# Designing a nanobody against an archaeal Roadblock/LAMTOR2 protein

A tryptophan in a loop near the N terminus was the most distinctive residue of the site on this target, an archaeal Roadblock/LAMTOR2 domain-containing protein.

Target sequence: MTSWVHPSIVKAAIVGEVAAIEGVSWCAISSIEGFIHEVEGAPAMFLEGIGSLVPSILNTASILLSNIELGKPRIVTLNGVDGILVVATINDSYSIVCKTKKGANLGMVRKQIKIACENLLPLL

Starting nanobody: EVQLVESGGGLVQPGRSLTLSCAASGFTISRYQMGWYRQAPGKQRELVAAILVTYIYYADSVKGRFTISRDNAKNSIYLQMNSLRPEDTALYYCAALDVQTDIEYWGQGTQVTVSS

Predicted structure:
């Protein structure tokens, strides 16, 4: 009999650590198919309109980086006038997507996202 | 080719400590959920402690007394058992779960006996 810890609890905790950083509005896992998973910091419905756009951004980044011989994308940062969106690849199928407010400590956020990607990799 | 080999069991007096070790081969423990189970005579096997990535679980009966740890360089996990009680007497198993396939691997167990 096995009463193992369910991986979804661990994935939610890892994403939640990013979402808990001051200035982070929400953090989620995004799939290449356009699905949003493990949303922390906001209701999942807030993200329904962006699911397919993340793979599109990453595909365009991949083409660009490949053409200039820089390999696969690791992180894409979009600076808007009211905040920042960070997309970081975990593997070929999954990414972290994180929204911050203006004034968030981007260095701390990117550092925790890197840790989260490393910790999520064996789970996805 | 996957193997889990426990060691460190024995007979100890109540209140004393023991450290169990589990050496894994054939896979990298950092990619698995690793755990310690125990089975006392006449009882069902129960999860004592588990580690998955950074998450650690302890059964209520051992929380505060037992500590699970991982050494990736030695591909091993440990169970530090402090303030041992007679009810901790059991055969202790190291176990691994591949979270992608749900395939489980089990060691042969190491006996811990806590008695005066």
């Amino acid at each position: 009999m096995t009463s193992w810890v369910h991986p979804s609890i661990v994935k939610a905790a890892i994403v939640g650590e990013v979402a808990a950083i001051e200035g982070v509005s929400w953090c989620a896992i995004s799939s290449i198919e356009g699905f949003i998973h493990e949303v922390e910091g906001a209701p999942a419905m807030f993200l329904e309109g962006i699911g397919s756009l993340v793979p599109s951004i990453l595909n365009t980044a991949s083409i660009l980086l490949s053409n200039i011989e820089l390999g696969k994308p690791r992180i894409v940062t979009l600076n808007g006038v009211d905040g920042i969106l960070v997309v970081a690849t975990i593997n070929d199928s999954y990414s972290i997507v994180c929204k911050t407010k203006k004034g968030a400590n981007l260095g701390m956020v990117r550092k925790q996202i890197k840790i989260a990607c490393e910790n999520l990799l064996p789970l996805l | 080719e996957v193997q889990l080999v426990e060691s460190g069991g024995g007979l100890v007096q109540p209140g004393r400590s023991l450290t169990l070790s589990c050496a894994a081969s054939g896979f990298t423990i950092s990619r698995y959920q690793m755990g310690w189970y125990r089975q006392a005579p006449g009882k069902q096997r129960e999860l004592v402690a588990a580690i998955l990535v950074t998450y650690i679980y302890y059964a209520d009966s051992v929380k505060g007394r037992f500590t699970i740890s991982r050494d990736n360089a030695k591909n091993s996990i440990y169970l530090q058992m402090n303030s041992l009680r007679p009810e901790d007497t059991a055969l202790y198993y190291c176990a691994a779960l591949d979270v992608q396939t749900d395939i489980e691997y089990w060691g042969q167990g190491t006996q811990v006996t806590v008695s005066s």

All structures and changes in binding described here were computational predictions, with no laboratory measurement behind them. Residues are numbered sequentially along each chain, without an antibody numbering scheme.

In the starting model, that tryptophan, the target's Trp4, lay among the nanobody's Gln33 in the first binding loop (CDR1), Tyr37 in the framework, and Ala95, Leu97 and Glu104 in CDR3. CDR2 covered the target's Val5, Ile9, Val10, Asn119 and Leu123. Every change was made to the nanobody, and each variant was built from and compared with the incumbent, the best design up to that point.

Variant 1. Phenylalanine in place of Leu97 was expected to reduce affinity. The leucine had rested against the target's Trp4, whereas the variant could not be placed reliably on the target. Aromatic rings can stack favorably, but this larger, stiffer side chain may have lacked the room.

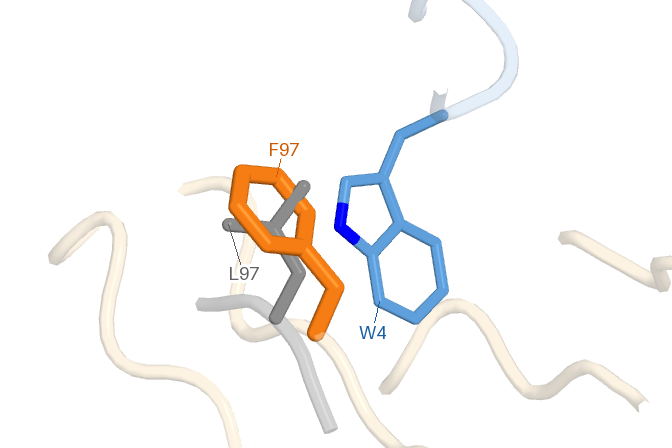
Phenylalanine in place of Leu97, with the old side chain in gray, the new one in orange and the target's Trp4 in blue. Dashes in these pictures mark polar contacts in a single prediction; the discussion ignores those that don't recur across predictions.

Variant 2. Isoleucine in place of Tyr57, together with aspartate in place of Ala95, lowered the predicted affinity. Tyr57 in CDR2 had touched the target's Val5, and Ala95 its Trp4. No dependable complex emerged. Burying a charge beside the tryptophan could have been costly, as could losing the tyrosine ring, and the effects could not be separated.

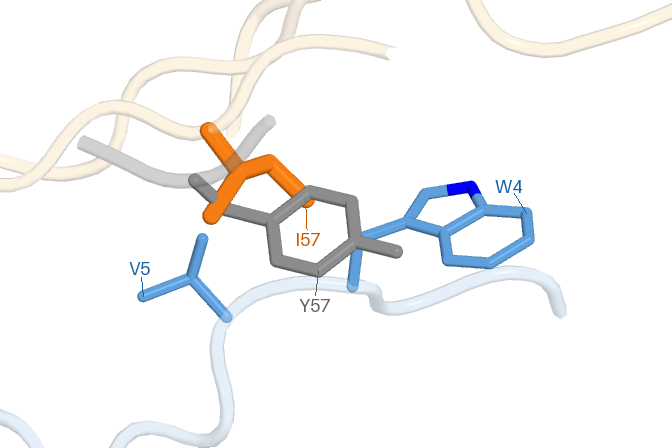
Isoleucine in place of Tyr57, with the target's Trp4 and Val5.

Variant 3. Glutamine in place of Leu97 was expected to enhance affinity greatly, and this variant became the incumbent. Like leucine, glutamine lay against the target's Trp4, so that contact alone did not explain the gain. Its unbranched stem and polar tip may have suited a partly exposed spot better than leucine or phenylalanine did.

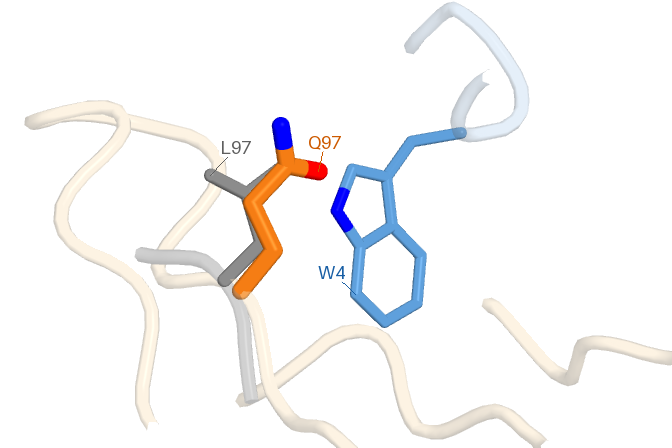
Glutamine in place of Leu97, beside the target's Trp4.

Variant 4. With arginine in place of Val99, predicted affinity fell sharply. This CDR3 valine had met the target's Pro7, pairing compact nonpolar surfaces. The variant's binding arrangement was uncertain, but a long, charged side chain was plausibly a poor partner for the proline ring.

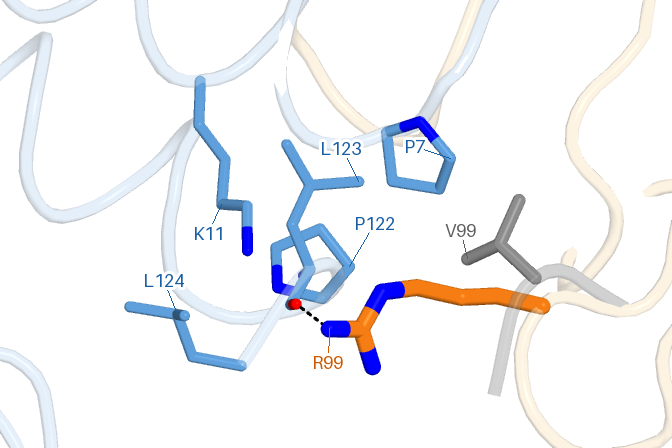
Arginine in place of Val99, with the target's Pro7, Lys11, Pro122, Leu123 and Leu124.

Variant 5. Valine in place of Glu104 was expected to reduce affinity severely. The glutamate had formed a hydrogen bond with the target's Trp4, and without it the nanobody found no convincing position. Valine's side chain cannot make such a bond, which suggested that the tryptophan needed a polar partner here.

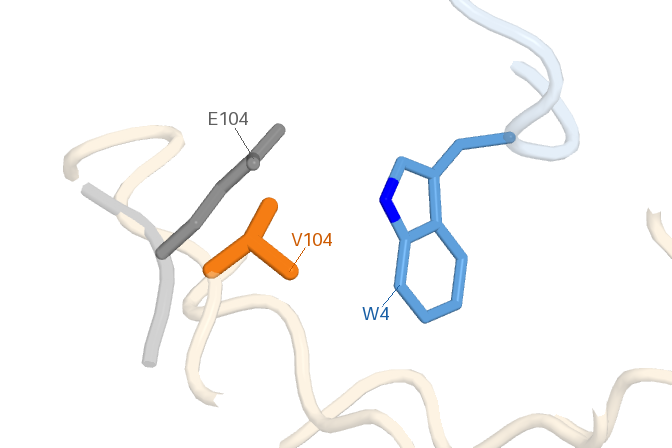
Valine in place of Glu104, near the target's Trp4.

Variant 6. Aspartate in place of Leu52 and tryptophan in place of Tyr57 brought a large drop in expected affinity. In the incumbent's CDR2, Leu52 had contacted the target's Val10 and Leu123, and Tyr57 its Met1 and Val5. The new complex was too uncertain to interpret. A carboxylate would probably have fitted this greasy patch poorly, though the bulkier ring may also have contributed.

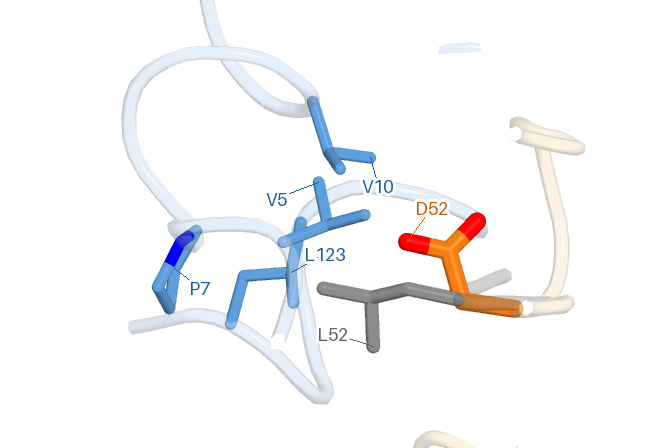
Aspartate in place of Leu52, superimposed on the earlier design's pose, with the target's Val5, Pro7, Val10 and Leu123.

Variant 7. Methionine in place of Tyr57, paired with aspartate in place of Ala96, was expected to reduce affinity greatly. Tyr57 had covered the target's Met1 and Val5, while Ala96 in CDR3 had only grazed its Trp4. With no trustworthy model of the complex, both the loss of a flat ring and a charge disturbing the base of CDR3 remained possible causes.

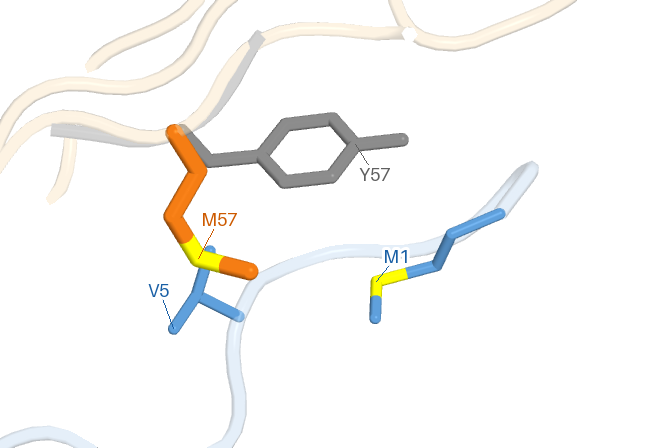
Methionine in place of Tyr57, overlaid on the earlier design's pose, with the target's Met1 and Val5.

Variant 8. Glutamine in place of Ala95 and isoleucine in place of Ala96 made predicted binding much weaker. Ala95 had sat against the target's Trp4, with Ala96 at the fringe of that contact. Enlarging both may have crowded the tryptophan, although no reliable structure was available to show it.

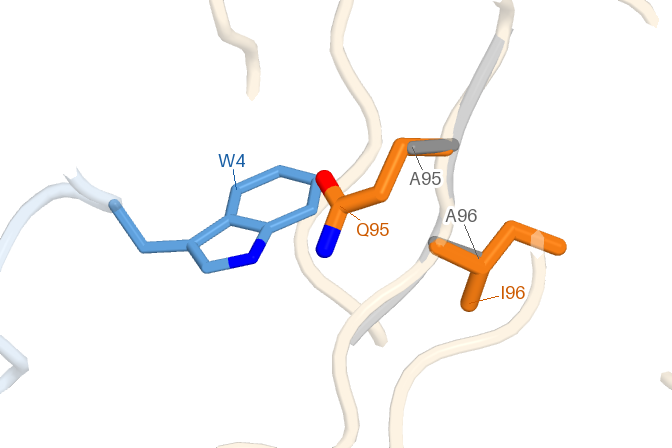
Glutamine in place of Ala95 and isoleucine in place of Ala96, laid onto the earlier design's pose beside the target's Trp4.

Variant 9. Phenylalanine in place of Ala95 was expected to reduce affinity steeply. The alanine's contact with the target's Trp4 gave way to an ill-defined complex. Because this change came alone, it was the clearest evidence that position 95 needed to stay small, presumably to leave space for the tryptophan's indole ring.

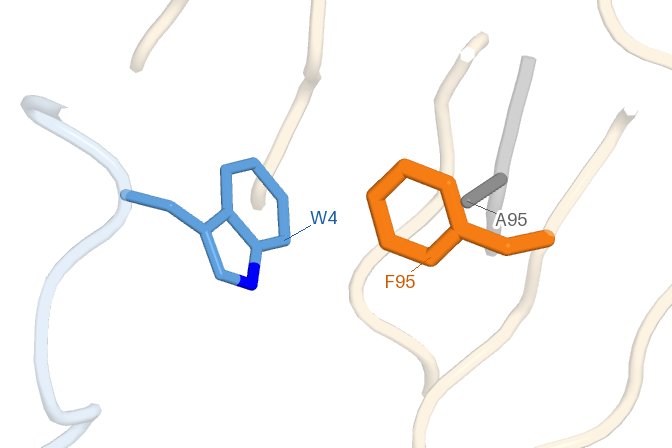
Phenylalanine in place of Ala95, beside the target's Trp4.

Variant 10. Leucine in place of Gln97, with histidine in place of Gln100, was expected to reduce affinity. The restored leucine still touched the target's Trp4, but the nanobody's Tyr37 lost a hydrogen bond to that residue. In CDR3, histidine kept glutamine's hydrogen bond to the backbone of the target's Pro122 and added contact with its Leu123, while the nanobody's Leu52 reached the target's Pro7. Given variant 3, the return to leucine probably outweighed any benefit from these additions.

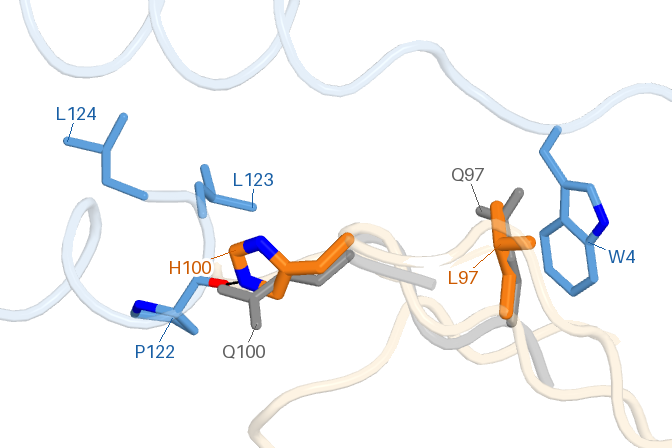
Leucine in place of Gln97 and histidine in place of Gln100, with the target's Trp4, Pro122, Leu123 and Leu124.

Variant 11. Threonine in place of Arg31 and histidine in place of Gln100 were together expected to enhance affinity, and both joined Gln97 in the incumbent. Position 31 in CDR1 made no consistent target contact before or after. His100 preserved the hydrogen bond to the backbone of the target's Pro122 and also lay against its Leu123 and Leu124, while the nanobody's Tyr55 gained contact with the target's Ala13. Histidine's ability to combine hydrogen bonding with a flat packing surface offered a plausible explanation, but a contribution from Thr31 could not be excluded.

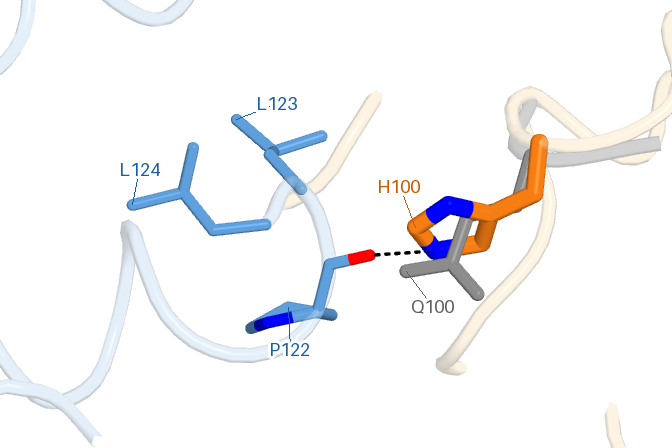
Histidine in place of Gln100, with the target's Pro122, Leu123 and Leu124.

Variant 12. With tyrosine in place of Ala50 and tryptophan in place of Gln97, expected affinity dropped far below the incumbent's. Ala50 in CDR2 had just brushed the target's Val5, and Gln97 had flanked its Trp4. The variant had no well-defined placement. Either ring could have caused crowding, which at position 97 would have echoed variant 1.

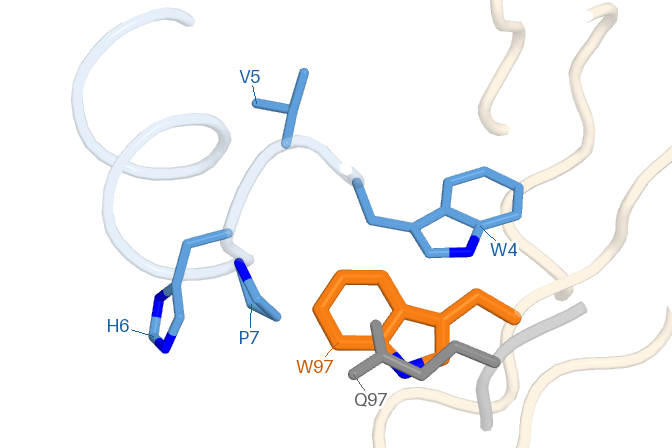
Tryptophan in place of Gln97, with the target's Trp4, Val5, His6 and Pro7.

Variant 13. Threonine in place of Gly35 and tryptophan in place of Tyr55 were expected to reduce affinity greatly. In CDR1, Thr35 pressed against the target's Trp4, which glycine had scarcely reached. In CDR2, Trp55 retained contact with the target's Val5, Val10 and Ala13, lost its Ile9, and gained its Ile14 and Asn119. The nanobody's Val53 newly touched the target's Pro122, and the nanobody's Thr54 formed hydrogen bonds with the target's Asn119. However, the nanobody's Tyr37 lost both packing and hydrogen bonding with the target's Trp4, and the nanobody's Leu52 parted from the target's Val10. The added bulk seemed to have traded central contacts for less valuable ones at the edge.

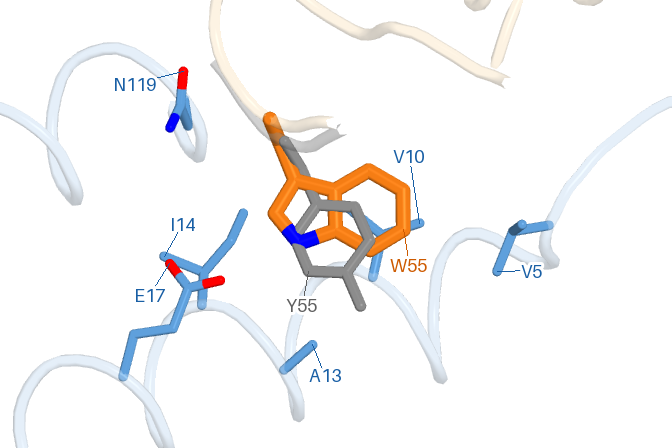
Tryptophan in place of Tyr55, with the old binder laid onto the new pose and the target's Val5, Val10, Ala13, Ile14, Glu17 and Asn119.

Variant 14. Serine in place of Val53 and serine in place of Thr54 were expected to enhance affinity, and both were carried forward. Val53 had leaned on the target's Asn119 and Leu123, while Thr54 had made only glancing contact with that asparagine. Ser53 instead formed a hydrogen bond to the asparagine's backbone, and Ser54 both nestled against the residue and hydrogen-bonded to it. Small hydroxyl side chains in CDR2 apparently suited this polar spot on a target helix, though neither was tested alone.

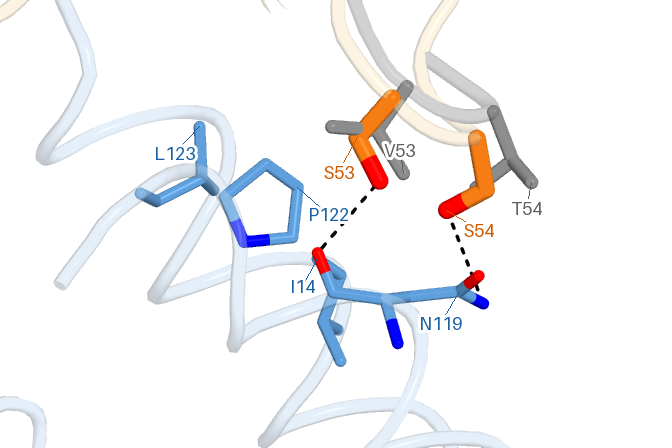
Serines in place of Val53 and Thr54, with the target's Ile14, Asn119, Pro122 and Leu123.

Variant 15. Methionine in place of Ala50, combined with isoleucine in place of His100, cut predicted affinity heavily. Ala50 had been at the margin of the target's Val5, and His100 had engaged its Pro122, Leu123 and Leu124. No credible arrangement was found for the variant. Isoleucine's side chain could not supply a hydrogen bond, and methionine may have been too long for its space.

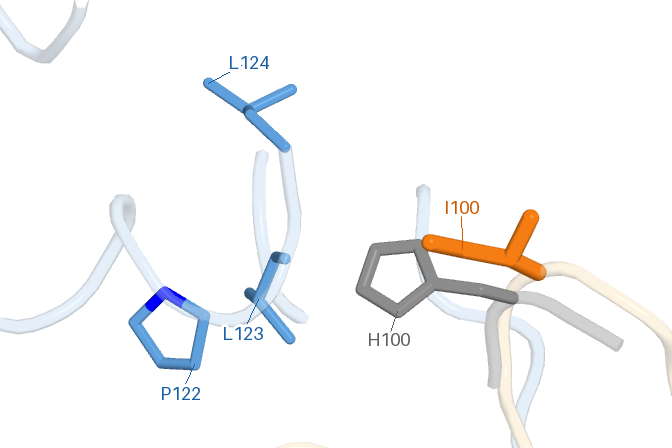
Isoleucine in place of His100, with the target's Pro122, Leu123 and Leu124.

Variant 16. Phenylalanine in place of Ala50 and glutamine in place of Ala96 were expected to reduce affinity sharply. The alanines had hardly touched the target's Val5 and Trp4, respectively, and their replacements' contacts could not be established. As with earlier enlargements at these positions, the result hinted that a residue with little contact could still matter by being small.

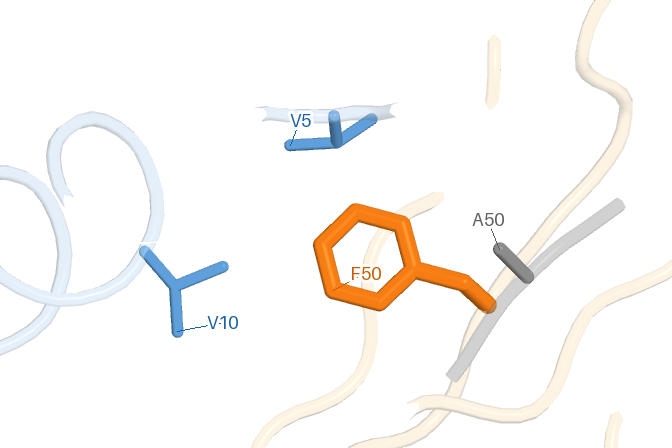
Phenylalanine in place of Ala50, with the target's Val5 and Val10.

Variant 17. For arginine in place of Gly35 with valine in place of Ala95, the prediction was a large loss of affinity. Both original residues had bordered the target's Trp4, the alanine more closely. The complex could not be modelled with confidence, but a long arginine and a branched valine could each have intruded on the tryptophan's space.

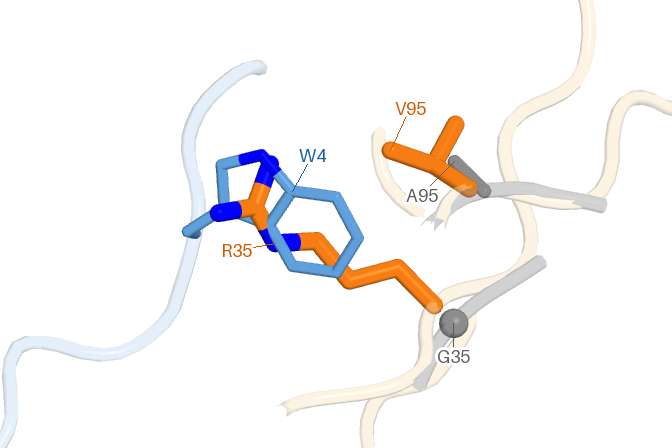
Arginine in place of Gly35 and valine in place of Ala95, superimposed on the earlier design's pose beside the target's Trp4.

Variant 18. Serine in place of Leu52 and methionine in place of Tyr55 were expected to reduce affinity greatly. Leu52 had bridged the target's Val10 and Leu123, and Tyr55 had spread over its Val5, Ile9, Val10 and Ala13. The variant's position was unresolved. A small polar group and a flexible chain probably covered this hydrophobic surface less well.

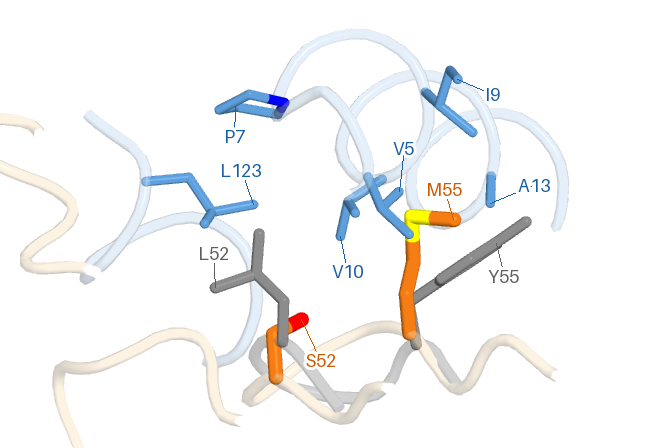
Serine in place of Leu52 and methionine in place of Tyr55, overlaid on the earlier design's pose, with the target's Val5, Pro7, Ile9, Val10, Ala13 and Leu123.

Variant 19. Glutamate in place of Gly35, alongside valine in place of Ala95, left expected affinity much lower. The small residues lining the space for the target's Trp4 were again replaced, and again no reliable complex resulted. Opposite charges at position 35 had now fared alike, consistent with crowding, although the valine shared with variant 17 could have explained both losses.

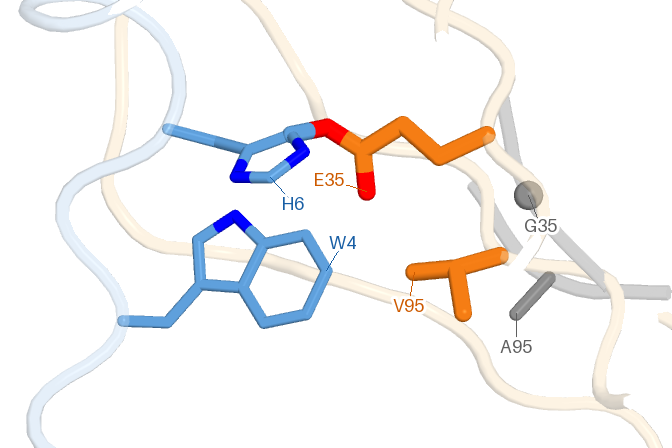
Glutamate in place of Gly35 and valine in place of Ala95, with the target's Trp4 and His6.

The best design overall was variant 14, which differed from the start by carrying Thr31, Ser53, Ser54, Gln97 and His100. Its interface was modelled with confidence, and its predicted binding was far stronger than that of the starting nanobody.

Final nanobody: EVQLVESGGGLVQPGRSLTLSCAASGFTISTYQMGWYRQAPGKQRELVAAILSSYIYYADSVKGRFTISRDNAKNSIYLQMNSLRPEDTALYYCAAQDVHTDIEYWGQGTQVTVSS

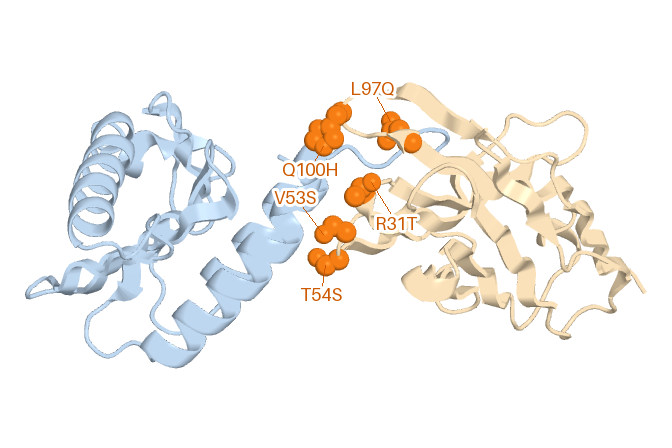
The final complex, with the target in pale blue, the nanobody in pale orange and the side chains that differ from the start as orange spheres.

Above all, the predictions favored a binder that enclosed the target's Trp4 without crowding it. The nanobody's Gln33, Tyr37, Leu47, Ala95 and Gln97 formed the walls, Tyr37 and Glu104 supplied hydrogen bonds to the tryptophan, and Gln33 bonded to the backbone of the target's Val5. Single changes supported a small residue at position 95, glutamine over leucine or phenylalanine at 97, compact valine over arginine at 99, and a hydrogen bond acceptor at 104.

Elsewhere the evidence came from paired changes and was less specific. The predictions favored keeping the nanobody's nonpolar Leu52 and aromatic Tyr55 and Tyr57 over the hydrophobic patch around the target's Val5 and Val10. They also favored small hydroxyl side chains at 53 and 54 beside the target's Asn119, and histidine at 100 against its C terminus. They disfavored variants that added bulk or charge at the nanobody's positions 35, 50, 95 and 96, put a polar residue at 52, or removed the hydrogen-bonding side chains at 100 and 104.